Designing an antibody Fv against a Bacillus LexA repressor DNA-binding domain-containing protein

The starting design was an antibody Fv that sat against a mostly helical face of a LexA repressor DNA-binding domain-containing protein from Bacillus. Every structure here was modelled, and every verdict on binding came from a prediction, with nothing measured.

Target: MRKITERQFETLQVIENYINEKGFAPTYRELMNMLGLTSPSTVKGLLDALKRKEYVTWEAGSPRTLKVIK

Starting design: VH: EVQLVESGGGLVQPGGSLRLSCAASGFTLKYNTIHWVRQAPGKGLEWVASIYARFDITYYADSVKGRFTISADTSKNTAYLQMNSLRAEDTAVYYCARLYFSPRSYSFRFYWGQGTLVTVSS VL: DIQMTQSPSSLSASVGDRVTITCRASQSIDNKFAWYQQKPGKAPKLLIYSATRLDSGVPSRFSGSRSGTDFTLTISSLQPEDFATYYCQQYGDFLLTFGEGTKVEIK

Here is the predicted structure of the unmutated complex.
Amino acid sequence: MRKITERQFETLQVIENYINEKGFAPTYRELMNMLGLTSPSTVKGLLDALKRKEYVTWEAGSPRTLKVIK
Amino acid sequence: EVQLVESGGGLVQPGGSLRLSCAASGFTLKYNTIHWVRQAPGKGLEWVASIYARFDITYYADSVKGRFTISADTSKNTAYLQMNSLRAEDTAVYYCARLYFSPRSYSFRFYWGQGTLVTVSS
Amino acid sequence: DIQMTQSPSSLSASVGDRVTITCRASQSIDNKFAWYQQKPGKAPKLLIYSATRLDSGVPSRFSGSRSGTDFTLTISSLQPEDFATYYCQQYGDFLLTFGEGTKVEIK
Repeated sequence: MRKITERQFETLQVIENYINEKGFAPTYRELMNMLGLTSPSTVKGLLDALKRKEYVTWEAGSPRTLKVIK
Repeated sequence: EVQLVESGGGLVQPGGSLRLSCAASGFTLKYNTIHWVRQAPGKGLEWVASIYARFDITYYADSVKGRFTISADTSKNTAYLQMNSLRAEDTAVYYCARLYFSPRSYSFRFYWGQGTLVTVSS
Repeated sequence: DIQMTQSPSSLSASVGDRVTITCRASQSIDNKFAWYQQKPGKAPKLLIYSATRLDSGVPSRFSGSRSGTDFTLTISSLQPEDFATYYCQQYGDFLLTFGEGTKVEIK
């Protein structure tokens, strides 16, 4: 069974809580800022891992389409 | 108002079982991480178990692994700690705590319940 | 496991004194760190989160600071209501850990 890492789990919580409070998805930049990260590639790596584990999805090239799936 | 109310504590013999409840109000438990933290009489705080209810992602301290099971019923907005094979050293006040990330302050914050006492004694 | 080494284990001070309590994390936890106050028979009360941020309603005499993995809680002028035990906590890992506590007694 693939185990979610601490940083992936934190990312999932941040995304879900943002959507729950705001009613729309965060941008990449907003997510970077909320996670305290300065590298877009790190954020992309976290999102790719969460998508591979079927926790999140989004529409490529379309802002604010990130969502948490069950 | 955000509240966590623990219940189900009591006196139980060694080897026995007990189920604690953590009833949440003022927020939707599903989107939160719930922790159980215990404090033995006169001692410090010890983390026990955690659950992120939406995905049933769970973690346990080594001291309770295999004996305790954390769970959540999102329809009742309640988390549970099933405690089996209880020992004297499990005697403690058990608190549930909520961890939530605020997009307004860009920070994680804990919210605590009042605790429920579990006494394991012959 | 991230170990939190808190010191001192206890102290006595007079009203008006400056009090300093420290915690050291065994590895980097960024700012995923909190200070709590606990009075007998009560649940822990959050004082400081994100290492330096004062929780709502907490008096400004409380402050938190960080230098690397060293964290400090300061009470600038101790008041009678500050008699309590103080705990540090890290939340940078799945496995949450707490310092062993500092009991502050007021003379």

Binder residues carry HC for the heavy chain or LC for the light, numbered sequentially along each chain. Residues without a prefix belong to the target.

The heavy chain made most of the contacts. In CDR-H1, HC Y31 lay against E16 and N20, and HC T33 hydrogen-bonded to Q13. In CDR-H2, HC Y52 covered F9 and hydrogen-bonded to E16, HC R54 formed a salt bridge with E16, and HC F55 reached L12 and the loop residues Y55 and V68. CDR-H3 spread across V14, N17, Y18, E21 and M34, while the light chain met the region from T5 to E10. Each step added mutations to the best design so far, the template, and was compared with it.

HC Y31F+L99K+P103L was evaluated first, and the predicted effect on binding was favorable. HC L99 in CDR-H3 had only grazed Q13, whereas the lysine formed salt bridges with E6 and E10. HC F31 kept the tyrosine's packing on E16 and N20, and HC L103 kept the proline's on Y18 and E21, although HC R54 let go of V68. A positive charge beside this acidic patch was the most plausible source of the gain, but the mutations were not tested separately. This design became the template.

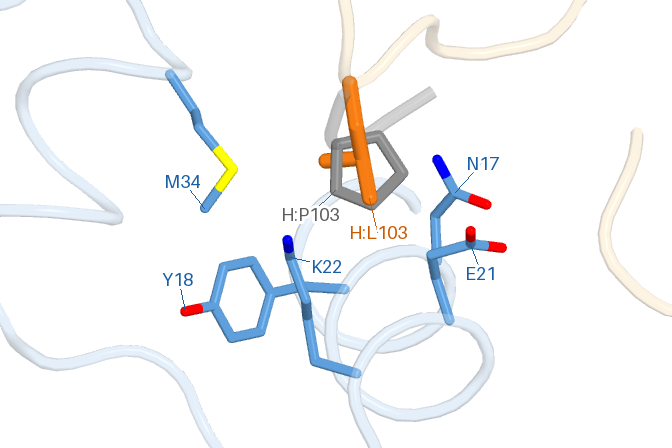
HC P103L near Y18 and E21, with the old side chain gray, the new one orange and target residues blue, as in all the close-ups. Dashes in these pictures mark polar contacts in a single prediction; a bond that most other predictions lack is treated as absent in the text.

HC F55L+F101Y was predicted to leave the binder about as potent as the template, which stayed in place. HC L55 retained L12, Y55 and K70 but lost V68. In CDR-H3, HC Y101 still packed on V14 and M34, giving up a backbone hydrogen bond to N17 and gaining a bond to the backbone of M34. The exchange appeared roughly even.

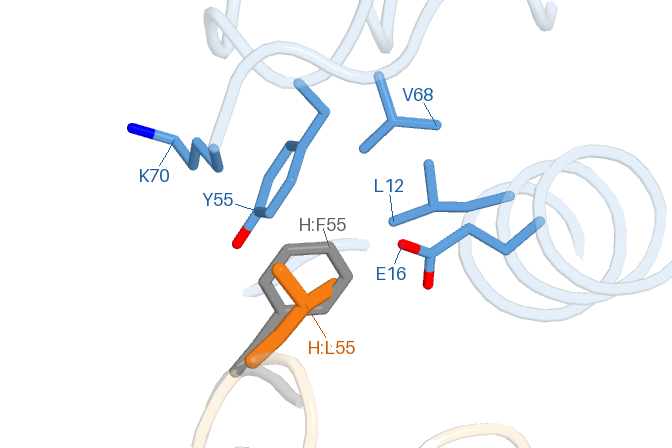
HC F55L with L12, Y55, V68 and K70.

HC Y52L+F101Y with LC D93F was likely a setback in the model and was dropped. HC L52 still touched F9 but lost the tyrosine's packing on Q13 and hydrogen bond to E16. HC Y101 again bonded to the M34 backbone. LC F93, in CDR-L3, packed on E6, which the aspartate had scarcely reached, while HC K99 lost its salt bridge there. Leucine has neither tyrosine's reach nor its hydroxyl, making HC 52 a reasonable suspect.

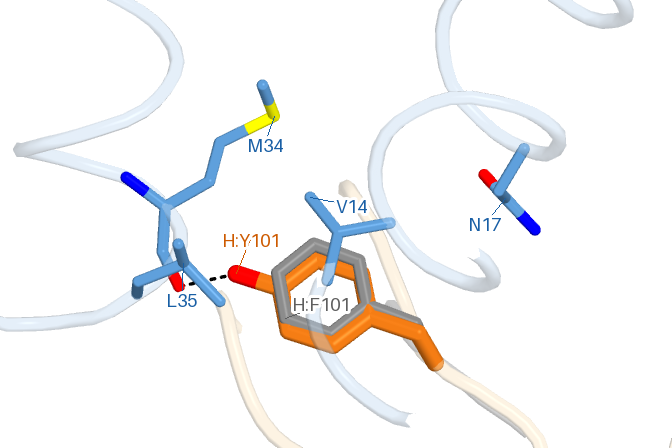
HC F101Y with V14, N17 and M34.

The bottom line on HC F101W with LC F94L was essentially unchanged predicted binding, so the template stayed. HC W101 kept V14 and M34 and packed on N17 in place of the backbone hydrogen bond. LC L94 held E6 and F9 but lost I4 and T5. There seemed to be room for a larger ring at HC 101, with no net benefit in this pairing.

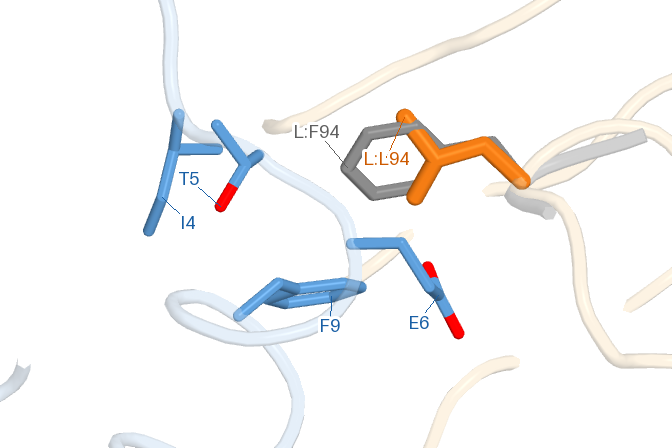
LC F94L with I4, T5, E6 and F9.

With HC T28K+L29S, predicted binding held steady, and the template was retained. Neither CDR-H1 position had made a lasting contact before. Now the pose shifted, the backbone of HC K28 bonded to N20, and HC S29 packed on Q13 and hydrogen-bonded to E16. HC Y52, however, lost its hold on those same residues, Q13 and E16, so the new contacts may simply have replaced old ones.

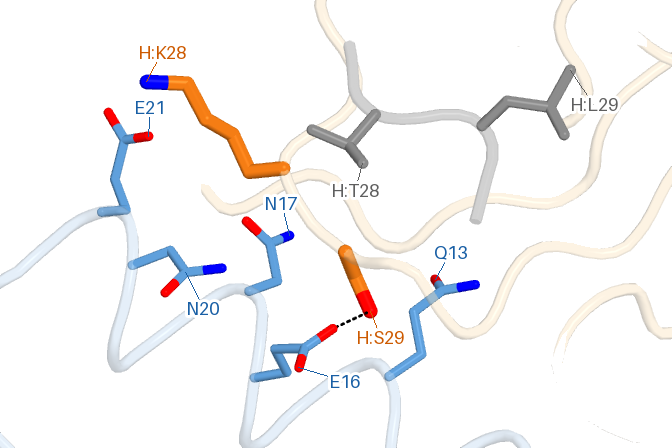
HC T28K+L29S near Q13, E16 and N20, with the old binder laid onto the new pose.

Against the template, HC F55V+F101T was predicted to lose heavily on binding and was discarded. HC V55 kept only Y55, leaving L12, V68 and K70. HC T101 contacted N17 but no longer covered V14 and M34. These short, branched side chains probably could not reach across the hydrophobic patches that the rings had buried.

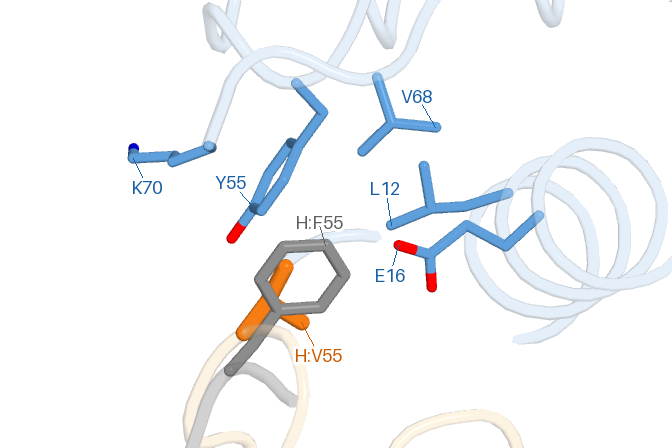
HC F55V with L12, Y55, V68 and K70.

HC F55L+F101Y with LC D93F was evaluated next, and the computed call was neutral, leaving the template as it was. HC L55 again lost V68, and HC Y101 again bonded to the M34 backbone. LC F93 packed on E6 while HC K99 lost its salt bridge to that glutamate. The heavy-chain pair had already tied without LC D93F, so that mutation appeared to add little here.

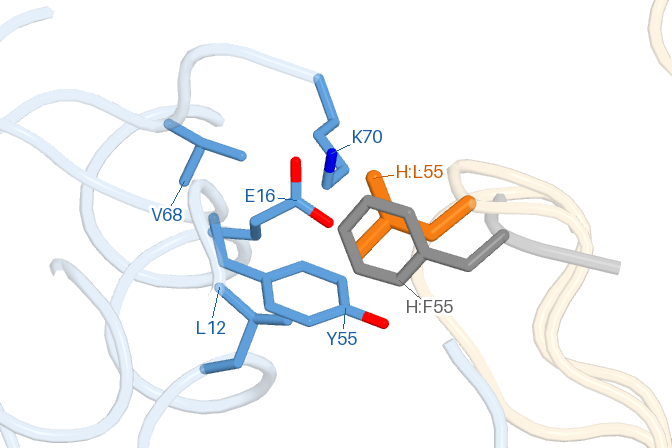
HC F55L with L12, E16, Y55, V68 and K70.

HC T33V+Y52W was expected to leave the binder about equally potent and was not carried forward. HC V33 traded the threonine's hydrogen bond to Q13 for packing on F9. HC W52 lost the hydrogen bond to E16 but spread across F9, L12, Q13 and E16, and HC K99 lost its bridge to E10. The broad indole ring may have made up for the missing polar contacts.

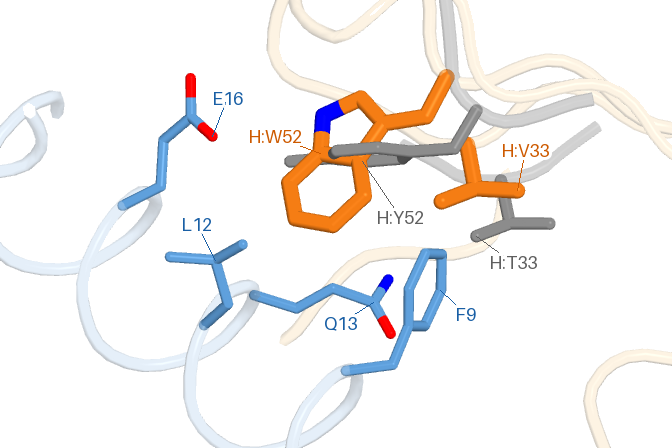
HC T33V+Y52W with F9, L12, Q13 and E16.

HC F55L with LC F94Y was likely an improvement, by the prediction, and became the new template. Both positions actually touched less of the target. HC L55 kept Y55 and V68 but left L12 and K70, and LC Y94 merely brushed E6, where the phenylalanine had covered I4, T5, E6 and F9. Elsewhere, HC Y52 added packing on E16 and the HC F31 backbone bonded to N17. Those additions had also appeared in a tie, so the contacts did not readily explain the gain.

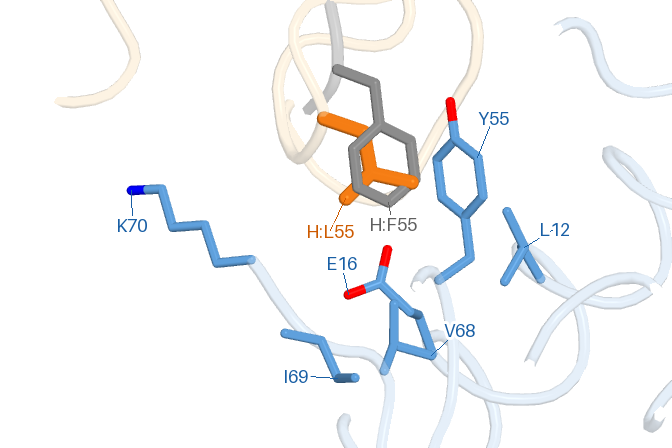
HC F55L with L12, Y55, V68, I69 and K70.

The bottom line on HC T28K+Y52L with LC D93F was much poorer predicted binding, and the template stood. HC K28 came only faintly into contact with N20, and LC F93 packed on E6. HC L52 again kept just F9, losing Q13 and E16, while HC I57 slipped off F9 and HC F31 lost its bond to N17. Small gains at the edges seemed unable to offset losses at the center.

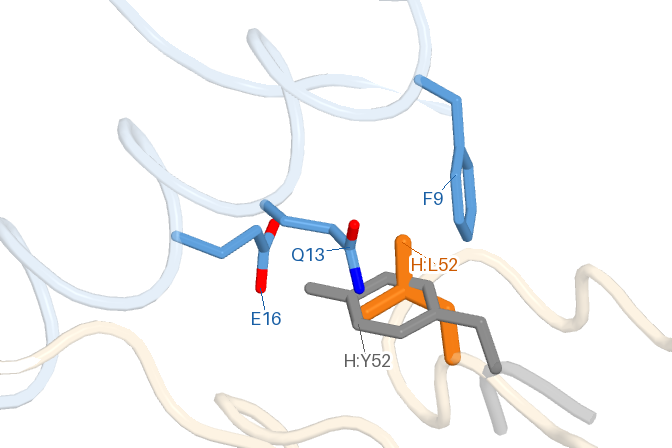
HC Y52L with F9, Q13 and E16.

With HC L29S and LC D93F, predicted binding deteriorated, and both were set aside. The previously uninvolved HC 29 position gained a hydrogen bond to E16, and the pose shifted, as it had with this serine before. LC F93 found no stable partner, HC Y52 stopped packing on E16, and HC I57 left F9. The new bond may have come at the expense of how CDR-H2 was seated.

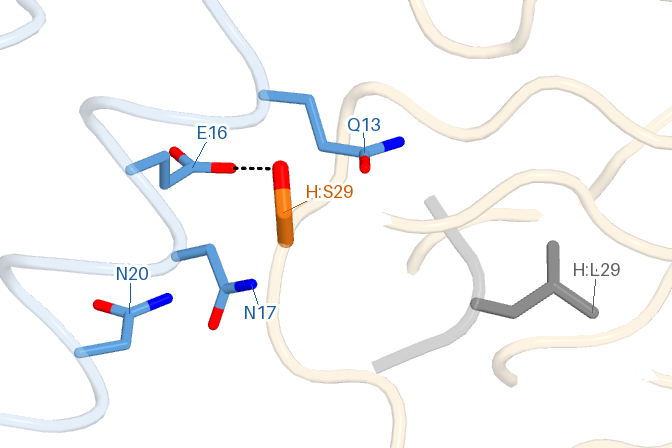
HC L29S near Q13, E16, N17 and N20, with the old binder laid onto the new pose.

Against the template, HC Y52H+F108L with LC Y91L lost by a wide margin in predicted binding and was dropped. HC H52 retained only F9. HC F108 in CDR-H3 had covered E10, Q13 and V14, but the leucine hardly reached even E10. LC L91 lost the tyrosine's faint contacts with E6 and E10, and HC K99 lost its bridge to E10. Shrinking these rings together probably left the central helix poorly covered.

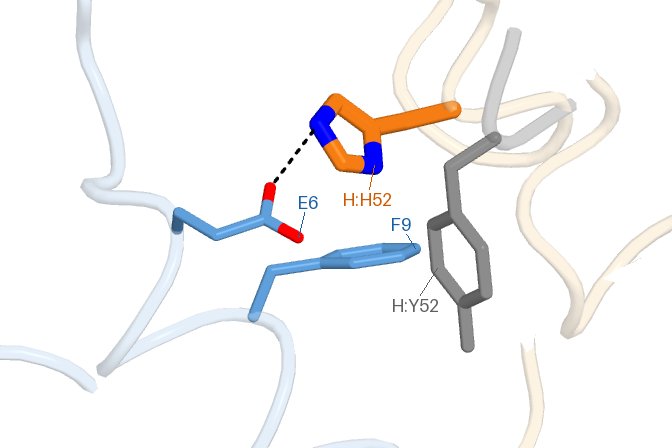
HC Y52H near E6 and F9, with the old binder laid onto the new pose.

HC F31Y+L55F+Y106P was evaluated, and the predicted effect was unfavorable, so the template stayed. The first two mutations restored starting residues. HC Y31 kept its packing but lost the backbone bond to N17, and HC F55 regained L12 and K70. HC P106 held M34 but lost N33. Proline offers less surface and constrains the backbone, which may have hurt CDR-H3, though the reversions could also have contributed.

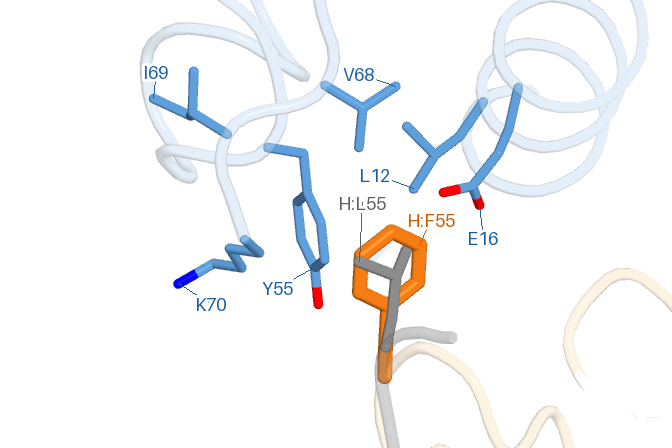
HC L55F with L12, Y55, V68 and K70.

HC Y52N with LC Y94L was predicted to render the binder less potent and was not kept. HC N52 touched F9 but neither Q13 nor E16, and LC L94 packed on E6 more fully than the tyrosine had. HC T33 also lost its bond to Q13, and HC F31 its contacts with N17 and N20. Asparagine can form hydrogen bonds, but was probably too short to make this one with E16.

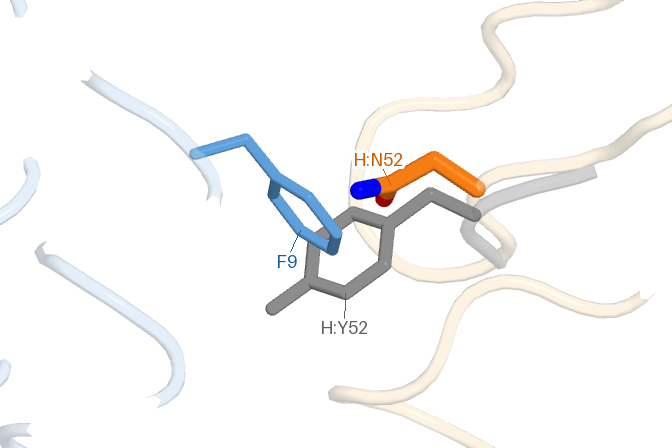
HC Y52N beside F9, with the old binder laid onto the new pose.

HC Y52N+F101Q was likely a major setback in the model, and the template remained. The complex could not be placed with confidence, so no new contacts could be read. Polar amides had replaced both the ring over F9, Q13 and E16 and the ring over V14 and M34, plausibly removing too much hydrophobic surface at once.

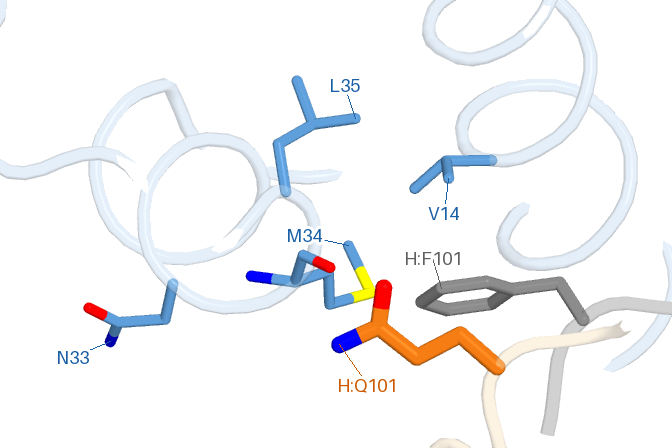
HC F101Q with V14, N33, M34 and L35.

The bottom line on HC F31L+Y52F with LC Y91M was far poorer predicted binding, and it too was discarded. The pose shifted. HC L31 kept E16 but lost N17 and N20, HC F52 kept only F9, and LC M91 lost the tyrosine's slight touch on E6 and E10. Phenylalanine lacks the hydroxyl that had bonded to E16, which suggested that a ring of this size was not enough, although the accompanying mutations clouded that reading.

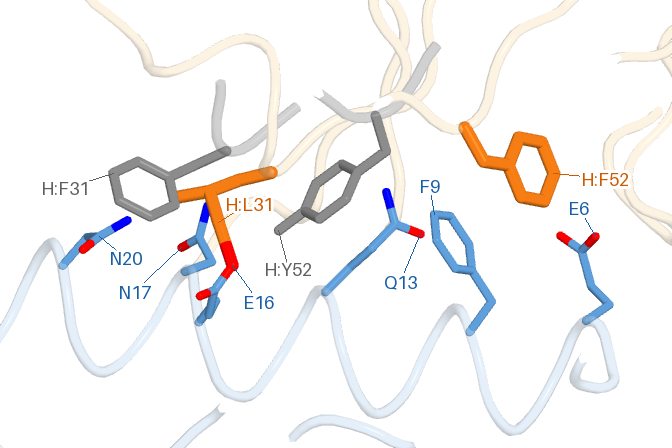
HC F31L+Y52F with F9, Q13, E16, N17 and N20.

With HC F31Q+R54K, predicted binding fell below that of the template, which was kept. HC K54 preserved the arginine's packing and salt bridge with E16. HC Q31, though, only skimmed E16 and lost N17 and N20, and HC Y52 stopped packing on E16. Since the charge pair survived, losing the flat ring at HC 31 seemed the likelier cause.

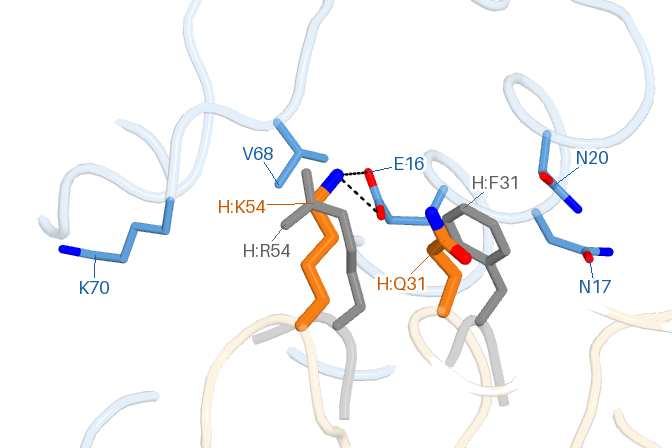
HC F31Q+R54K with E16, N17 and N20.

The best design overall therefore carried HC Y31F+F55L+L99K+P103L and LC F94Y. It was predicted to bind far better than the start, with a confidently modelled interface.

Final design: VH: EVQLVESGGGLVQPGGSLRLSCAASGFTLKFNTIHWVRQAPGKGLEWVASIYARLDITYYADSVKGRFTISADTSKNTAYLQMNSLRAEDTAVYYCARKYFSLRSYSFRFYWGQGTLVTVSS VL: DIQMTQSPSSLSASVGDRVTITCRASQSIDNKFAWYQQKPGKAPKLLIYSATRLDSGVPSRFSGSRSGTDFTLTISSLQPEDFATYYCQQYGDYLLTFGEGTKVEIK

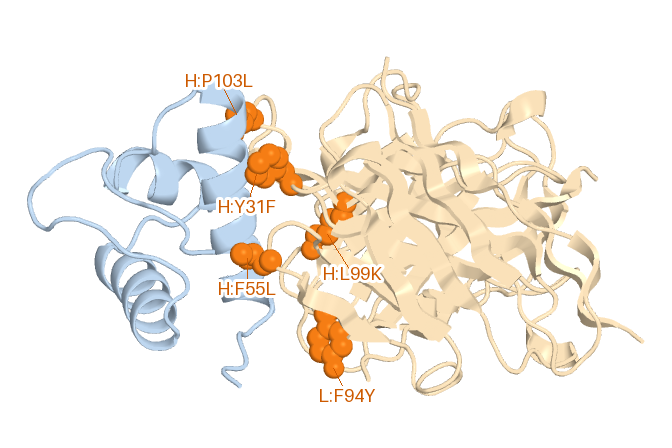
The whole final complex, with the target pale blue, the binder pale orange and side chains that differ from the start shown as orange spheres.

Taken together, the predictions favored broad rings along the helix running through F9, Q13 and E16, with positive charges at its glutamates. HC 52 was best served by tyrosine, which both packed and hydrogen-bonded. Tryptophan was tolerated, but every design with a smaller residue there fared worse. The favored set also included phenylalanine at HC 31 against E16 and N20, an aromatic at HC 101 over V14 and M34, and HC F108 over E10, Q13 and V14. HC K99 paired with E6 and E10, LC K32 with E10, and HC R54 with E16, while HC T33 supplied a hydrogen bond to Q13.

Around that core, the predictions favored leucine at HC 55 against Y55 and V68, in company with LC Y94, along with HC I57 on F9, HC L103 on Y18 and E21, and HC Y106 on N33 and M34. They argued against shrinking the central rings, replacing them with small or polar side chains, or pursuing edge contacts that shifted the pose. Because mutations always came in groups, each of these preferences remained an inference about a single position drawn from combined changes.